# Editing a minibinder against the flagellar protein FlgN

The target, FlgN from a Deltaproteobacteria bacterium: MQQLIGLLERKNLCFRSFNKLCQDFLDDIAKGEAGNLEVFQKRRKGLISVLEQLEFEVSNFLNGMVPDAEIPREVRTKVDLLLREKDSIVKSILDLDLQILAYIDRMKDETIQKLQSLQSGRRTVGAYRSPMDTVEAAEGTKILDHEA

The starting binder, 94 residues long: NKNQKKLKELLKLLISLLKFPKLIGNQKEAIKMILRVIEILRDYVDLKIMLEIIKEVFGIEDKDELIKFMKEFADKNLNDDEKKKIDDFIKDLE

Predicted starting complex, target first:
């Protein structure tokens, strides 16, 4: 049972680190700093990998437990506290991720506008294009070809 | 091109946001976040890749079962605008 508590404590440490990472990224954006997307993504991926491994270890511990084992009250109380902390941190992370999504959506729109402006600059002055013509002329809309 | 590189990095980050809901078990909030990410990504990421990620997040391997789940969830939990976004995504899958 002490092993389970240790695993849950490490998961919560990782969730707290994840929350701080997300908050720091948003704080940098609010200061007018673009934040380093590549560094943020790399750190985020690393934390997700650690959480996946910890969840696997928790599952293995629980699968190895005797079903009718008596669990001391002190242990049940500690586990309940750790799970309540996890739920609070996860709710915070989800709220932060929604803010990060909003930022990414805005930056995506701005980046696409810059790409479309470069396409318009190649063409004759005063050319108004329909949305369909703009899509066909803005090949950059499909710049992620290896993903399609 | 610097703008193309930035767009690729933004889309990679969006994909990484889909992976977190799998870990957390709060299905309603996770699904709402996934649906917003799907709306943003659907013109830029291979639909097959998005489908595989969504299957993993929901734990549903069968495409038809996943579509049924998403329609039922949307009918019960999402407003009309969100339901339309789900319907549009499902149409692209079919």
């Amino acid at each position: 049972m002490q092993q389970l508590i240790g695993l849950l404590e490490r998961k919560n440490l990782c969730f707290r680190s994840f929350n701080k990472l997300c908050q720091d990224f948003l704080d940098d954006i609010a200061k007018g700093e673009a934040g380093n997307l590549e560094v943020f993504q790399k750190r985020r991926k690393g934390l997700i990998s650690v959480l996946e491994q910890l969840e696997f270890e928790v599952s293995n511990f629980l699968n190895g437990m005797v079903p009718d084992a008596e669990i001391p009250r002190e242990v049940r109380t500690k586990v309940d506290l750790l799970l309540r902390e996890k739920d609070s941190i996860v709710k915070s992370i989800l709220d932060l991720d929604l803010q990060i999504l909003a930022y990414i959506d805005r930056m995506k729109d701005e980046t696409i506008q810059k790409l479309q402006s470069l396409q318009s600059g190649r063409r004759t002055v005063g050319a108004y294009r329909s949305p369909m013509d703009t899509v066909e002329a803005a090949e950059g809309t499909k710049i992620l070809d290896h993903e399609a | 091109n610097k703008n193309q590189k930035k767009l690729k990095e933004l889309l990679k980050l969006l994909i990484s946001l889909l992976k977190f809901p799998k870990l957390i078990g709060n299905q309603k909030e996770a699904i709402k976040m996934i649906l917003r990410v799907i709306e943003i990504l659907r013109d830029y990421v291979d639909l097959k890749i998005m489908l595989e990620i969504i299957k993993e997040v929901f734990g549903i391997e069968d495409k038809d079962e996943l579509i049924k789940f998403m329609k039922e969830f949307a009918d019960k939990n999402l407003n009309d605008d969100e339901k339309k976004k789900i319907d549009d995504f499902i149409k692209d899958l079919e």

The site is helical and largely hydrophobic. The binder's first helix runs from target Leu115 past Ile104 and Leu101 to a cluster around Phe15, Phe18 and Ile93, while its second helix and the following loop reach Leu98, Lys108 and Ile112. Every structure and binding outcome here comes from computation, with no experiment behind it. Each variant edits the running best and is compared with it.

## Leucine 13 to isoleucine

Leu13, in the binder's first helix, rests against target Phe40 and Ile104. Is the binder weaker or stronger with isoleucine here?

Prediction: Stronger. The binder settles differently, and Ile13 keeps both partners while adding target Leu37 and Gln41. Branching nearer the backbone probably fits this surface better. The edit is carried forward.

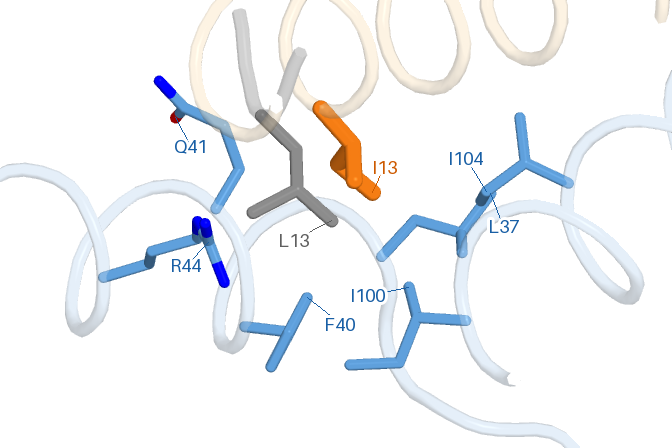
Leucine 13 to isoleucine near Leu37, Phe40, Gln41 and Ile104, with the old side chain gray, the new one orange and target residues blue. Here and below, any dashes link polar atoms that lie close in one sampled model; the text goes by what most predictions agree on, which may be fewer bonds.

## Leucine 41 to serine

Leu41, in the binder's second helix, makes no lasting contact with FlgN. What does serine there mean for binding?

Prediction: Enhanced binding. Ser41 also stays clear of the target, though binder Met33 gains target Leu101. The effect may be indirect, through how the second helix sits. This edit joins the running best.

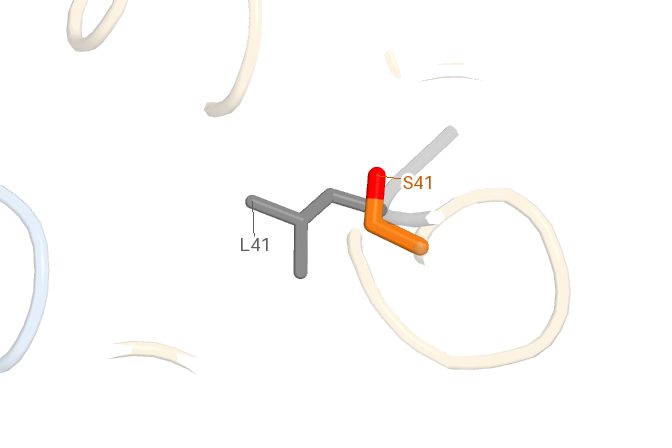
Leucine 41 to serine, with no target residue close enough to draw.

## Leucine 14 to alanine

Binder Leu14 lies against target Ile104. Which way does affinity move with alanine?

Prediction: Downward. Ala14 still reaches Ile104, but the binder repositions and its Lys6 loses target Leu37. A lone methyl group probably fills too little space. Leucine stays.

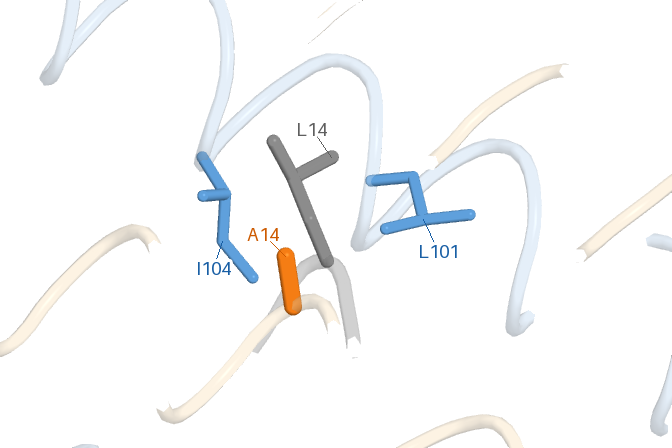
Leucine 14 to alanine beside target Leu101 and Ile104.

## Tyrosine 44 to phenylalanine, aspartate 46 to serine

In the loop after the binder's second helix, Tyr44 touches target Lys108 and Ile112, while Asp46 has no regular partner. Weaker or stronger with phenylalanine and serine in their places?

Prediction: Neither. Phe44 keeps Lys108 but loses Ile112, and Ser46 remains unengaged. Binder Lys8 gains a salt bridge to target Glu139 without evident net benefit. The pair is set aside.

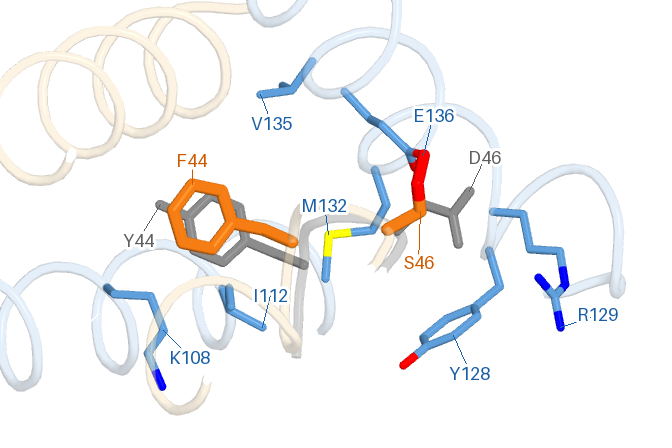
Tyrosine 44 to phenylalanine and aspartate 46 to serine, with target Lys108, Ile112 and Glu136.

## Glutamate 9 to glutamine

Glu9, in the binder's first helix, sits against the like-charged target Glu38. How does neutral glutamine affect binding?

Prediction: Binding is essentially unaltered. Gln9 touches target Leu37 and Glu38 without the charge conflict, suggesting that the repulsion costs little. The running best is unchanged.

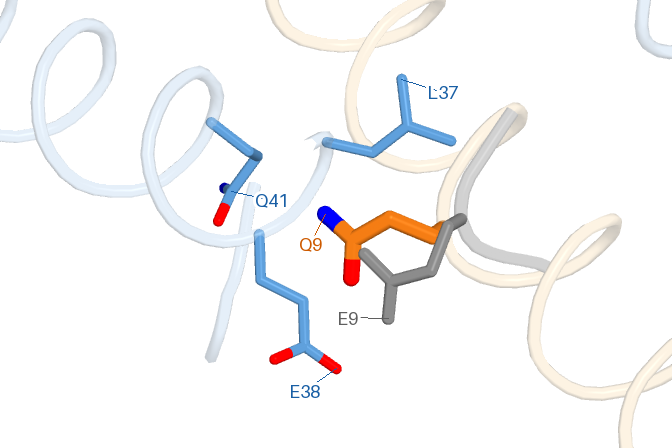
Glutamate 9 to glutamine near target Leu37, Glu38 and Gln41.

## Serine 16 to lysine

Binder Ser16 hydrogen-bonds to target Arg44 through both side chain and backbone. Where does affinity go with lysine?

Prediction: Sharply downward. Lys16 touches target Gln41 instead, both hydrogen bonds vanish, and the binder moves. A long, positive side chain is probably a poor neighbor for arginine. Serine stays.

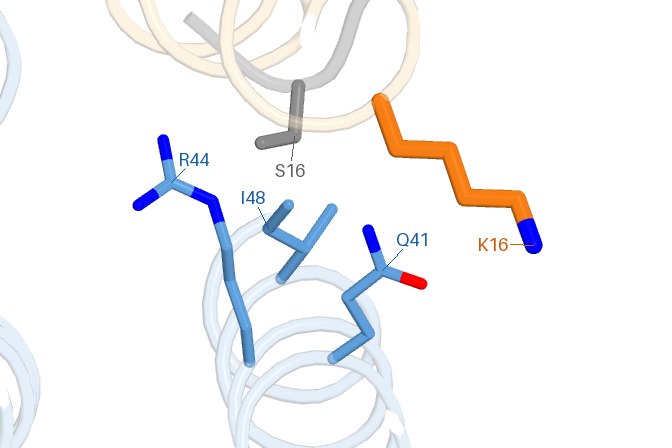
Serine 16 to lysine near target Gln41, Arg44 and Ile48.

## Glutamate 39 to isoleucine, tyrosine 44 to phenylalanine

Glu39, in the binder's second helix, has no consistent target partner, while Tyr44 meets target Lys108 and Ile112. Weaker or stronger with isoleucine at 39 and phenylalanine at 44?

Prediction: Weaker. Ile39 finds no partner, Phe44 keeps only Lys108, and binder Leu10 loses Lys108. An exposed hydrophobic side chain at 39 may be unfavorable, but this variant cannot separate the edits. Neither is kept.

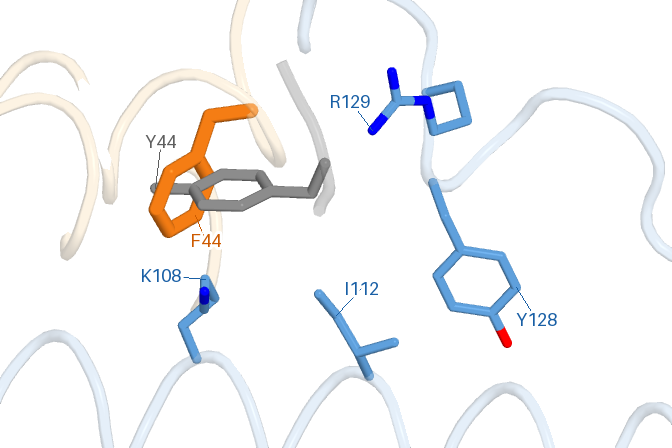
Tyrosine 44 to phenylalanine, with target Lys108, Ile112, Tyr128 and Arg129.

## Aspartate 46 to serine

The binder's loop residue Asp46 has no dependable contact with the target. What follows for binding from serine alone?

Prediction: No real change. The binder shifts, but Ser46 is equally unengaged, so the charge here seems dispensable. The edit is not adopted.

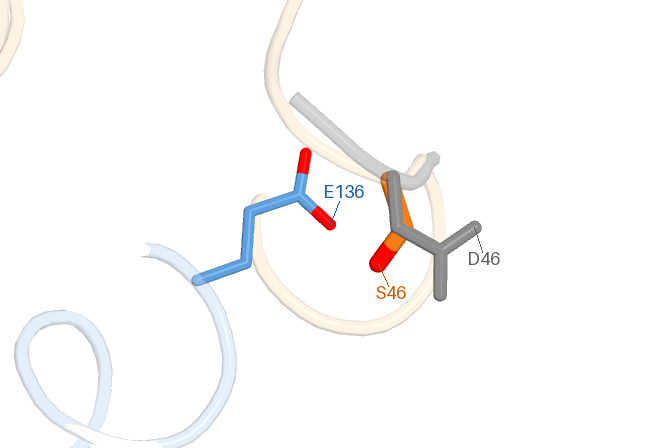
Aspartate 46 to serine, with target Glu136.

## Tyrosine 44 to arginine

The ring of binder Tyr44 leans on target Lys108 and Ile112. In which direction does arginine take affinity?

Prediction: Far downward. Arg44 of the binder only grazes target Asp109, and in the altered arrangement binder Leu7 loses target Lys108 and Thr111. Giving up the ring and bringing a positive charge toward Lys108 probably both hurt. Tyrosine stays.

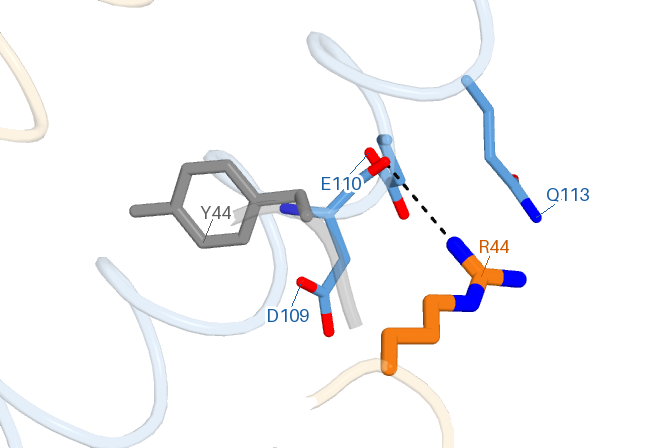
Tyrosine 44 to arginine near target Asp109, Glu110 and Gln113, with the old binder laid onto the new pose.

## Glutamine 4 to asparagine, glutamate 9 to glutamine

In the binder's first helix, Gln4 contacts target Leu115 and Tyr128, and Glu9 faces target Glu38. Weaker or stronger with asparagine at 4 and glutamine at 9?

Prediction: Stronger. Asn4 just brushes Leu115, while Gln9 meets target Leu37 and Glu38 without repulsion. Since Gln9 alone makes little difference, the gain seems to need Asn4, by itself or in combination, though its contacts do not show why. Both edits are carried forward.

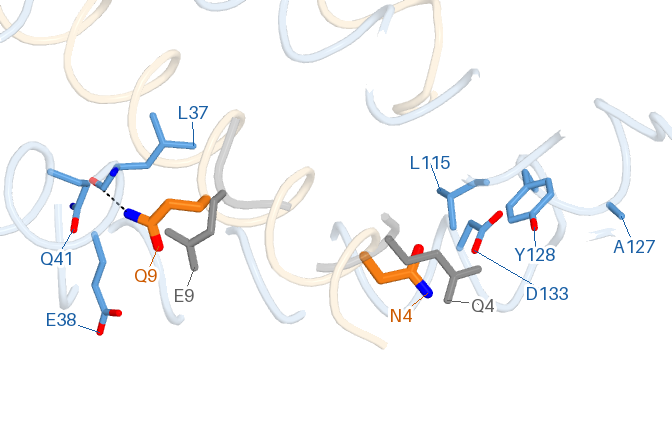
Glutamine 4 to asparagine and glutamate 9 to glutamine, with target Leu37, Glu38, Leu115 and Tyr128.

## Tyrosine 44 to phenylalanine

Binder Tyr44 still touches target Lys108 and Ile112. What does phenylalanine, as the sole edit, do to binding?

Prediction: It leaves binding about the same. Phe44 retains Lys108 and lets go of Ile112. The ring apparently matters more than its hydroxyl. The running best keeps tyrosine.

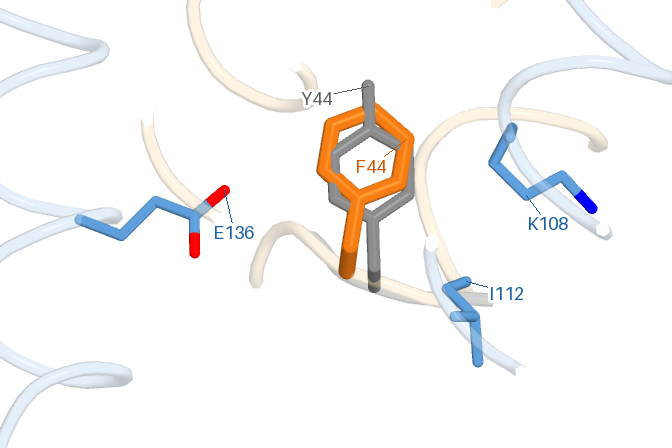
Tyrosine 44 to phenylalanine, with target Lys108, Ile112 and Glu136.

## Arginine 42 to lysine, tyrosine 44 to phenylalanine

Arg42, in the binder's second helix, skims target Arg129, and Tyr44 lies against target Lys108 and Ile112. Which way does affinity move with lysine at 42 and phenylalanine at 44?

Prediction: Downward. Lys42 has no lasting contact, while Phe44 holds both partners. Because phenylalanine alone is tolerated, suspicion falls on the lysine. Both edits are dropped.

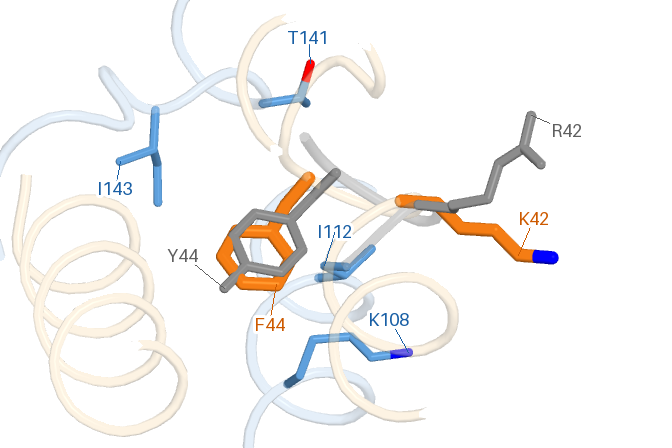
Arginine 42 to lysine and tyrosine 44 to phenylalanine, with target Lys108, Ile112, Thr141 and Ile143.

## Glutamine 9 to lysine, leucine 17 to glutamate

Binder Gln9 touches target Leu37 and Glu38, and binder Leu17 nestles among target Asp97, Ile100 and Leu101. Weaker or stronger with lysine at 9 and glutamate at 17?

Prediction: Much weaker. No reliable bound arrangement emerges, so new contacts cannot be read. Burying a negative charge beside Asp97 is a plausible cause, but Lys9 may contribute. Neither edit is kept.

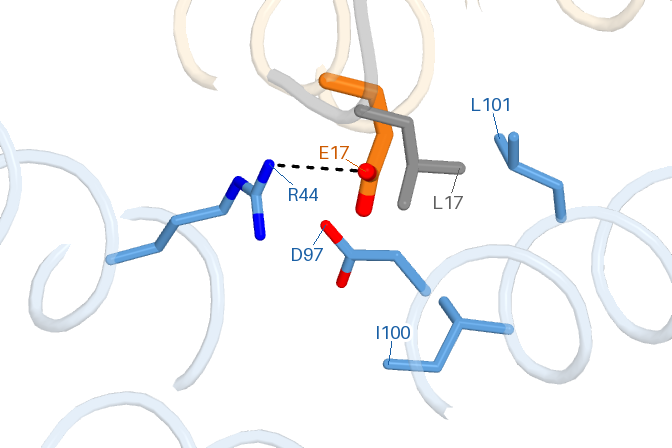
Leucine 17 to glutamate, with target Arg44, Asp97, Ile100 and Leu101.

## Leucine 11 to serine, phenylalanine 20 to leucine

In the binder's first helix, Leu11 lightly touches target Leu144, while Phe20 sits among target Phe15, Phe18, Val90, Ile93 and Leu94. How does binding respond to serine at 11 and leucine at 20?

Prediction: Greatly reduced binding. Ser11 has no regular partner, Leu20 reaches only Phe18 and Ile93, and the binder is displaced. An underfilled pocket is the likely reason, although the serine is not tested separately. The pair is discarded.

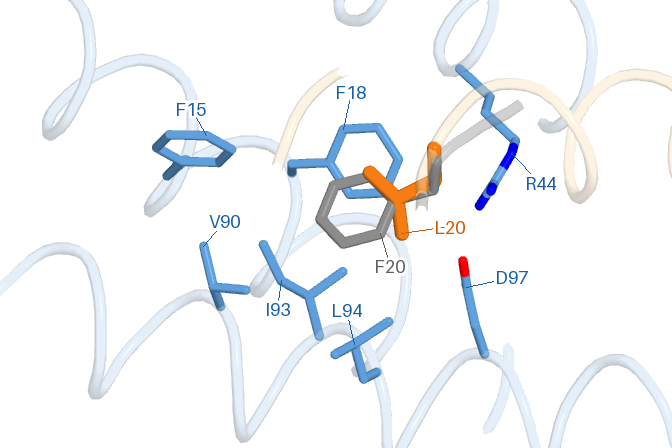
Phenylalanine 20 to leucine among target Phe15, Phe18, Val90, Ile93 and Leu94.

## Arginine 42 to lysine

Binder Arg42 makes only glancing contact with target Arg129. Where does affinity go with lysine alone?

Prediction: Downward. Lys42 loses that touch, which seems too little to explain the result. Arginine may instead help support the binder's own structure, and it stays.

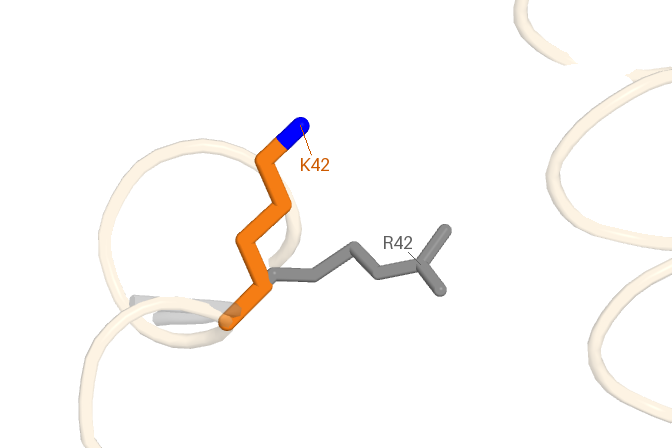
Arginine 42 to lysine, with no target residue near enough to draw.

## Leucine 14 to tyrosine

Binder Leu14 rests against target Ile104. Weaker or stronger with tyrosine?

Prediction: Much weaker. Tyr14 keeps Ile104, adds target Leu101 and hydrogen-bonds to target Asp105, yet binder Lys6, Gln9 and Ile15 each lose a partner. The ring probably crowds the helix. Taken with alanine, this suggests a space sized for leucine, which is retained.

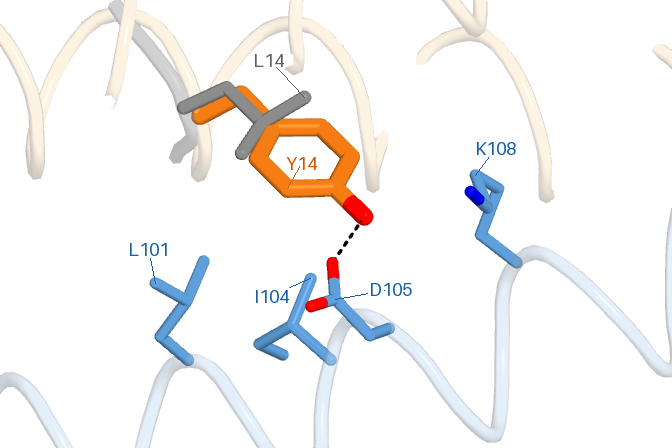
Leucine 14 to tyrosine near target Leu101, Ile104, Asp105 and Lys108.

## Asparagine 1 to aspartate, lysine 6 to phenylalanine

Asn1, at the binder's tip, grazes target Leu115, and Lys6 in the first helix lies along target Leu37 and Thr111. What do aspartate at 1 and phenylalanine at 6 mean for binding?

Prediction: Reduced binding. Asp1 still grazes Leu115 and Phe6 adds target Met107, but binder Ser16 fits less snugly against target Arg44. The ring may nudge the helix, though neither edit can be singled out. Both are dropped.

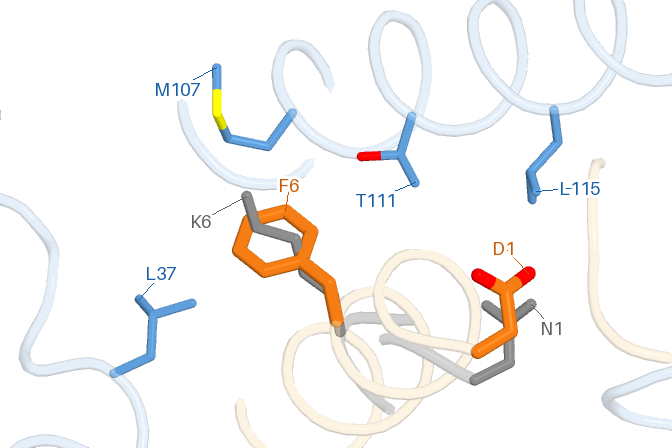
Asparagine 1 to aspartate and lysine 6 to phenylalanine, with target Leu37, Met107, Thr111 and Leu115.

## The overall best design

The best design carries four edits: glutamine 4 to asparagine, glutamate 9 to glutamine, leucine 13 to isoleucine and leucine 41 to serine. It is predicted to bind far better than the starting binder, with a confidently modelled interface.

Its sequence: NKNNKKLKQLLKILISLLKFPKLIGNQKEAIKMILRVIEISRDYVDLKIMLEIIKEVFGIEDKDELIKFMKEFADKNLNDDEKKKIDDFIKDLE

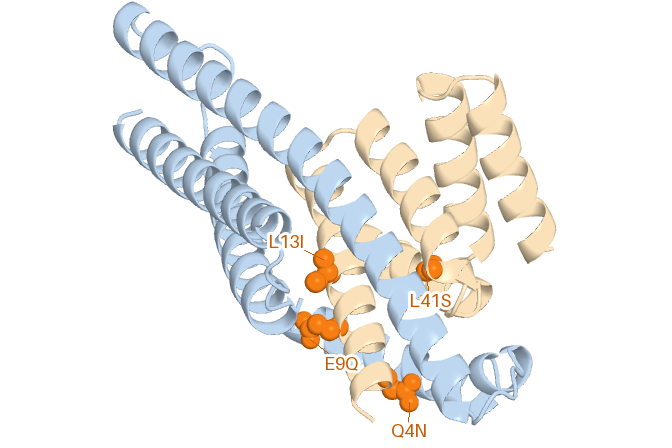
The whole final complex, with the target pale blue, the binder pale orange and the side chains that differ from the start as orange spheres.

## What does FlgN want from a binder?

The predictions favor a first helix with a closely fitted hydrophobic face: isoleucine at 13 against target Leu37 and Phe40, and leucine at 14 against target Ile104. They also support Leu17 by target Ile100 and Leu101, and Phe20 in the pocket around target Phe15 and Phe18, though both are tested only in paired edits. Position 16 suits a small hydrogen-bonding side chain facing target Arg44, and position 44 an aromatic ring beside target Lys108.

At the margins, the models prefer Asn4 together with Gln9, serine at 41 and arginine at 42. They disfavor positive charge at 16 or 44, either alanine or tyrosine at 14, and probably negative charge at 17. Extra contacts at one position do not ensure better predicted binding when the rest of the helix loses its fit.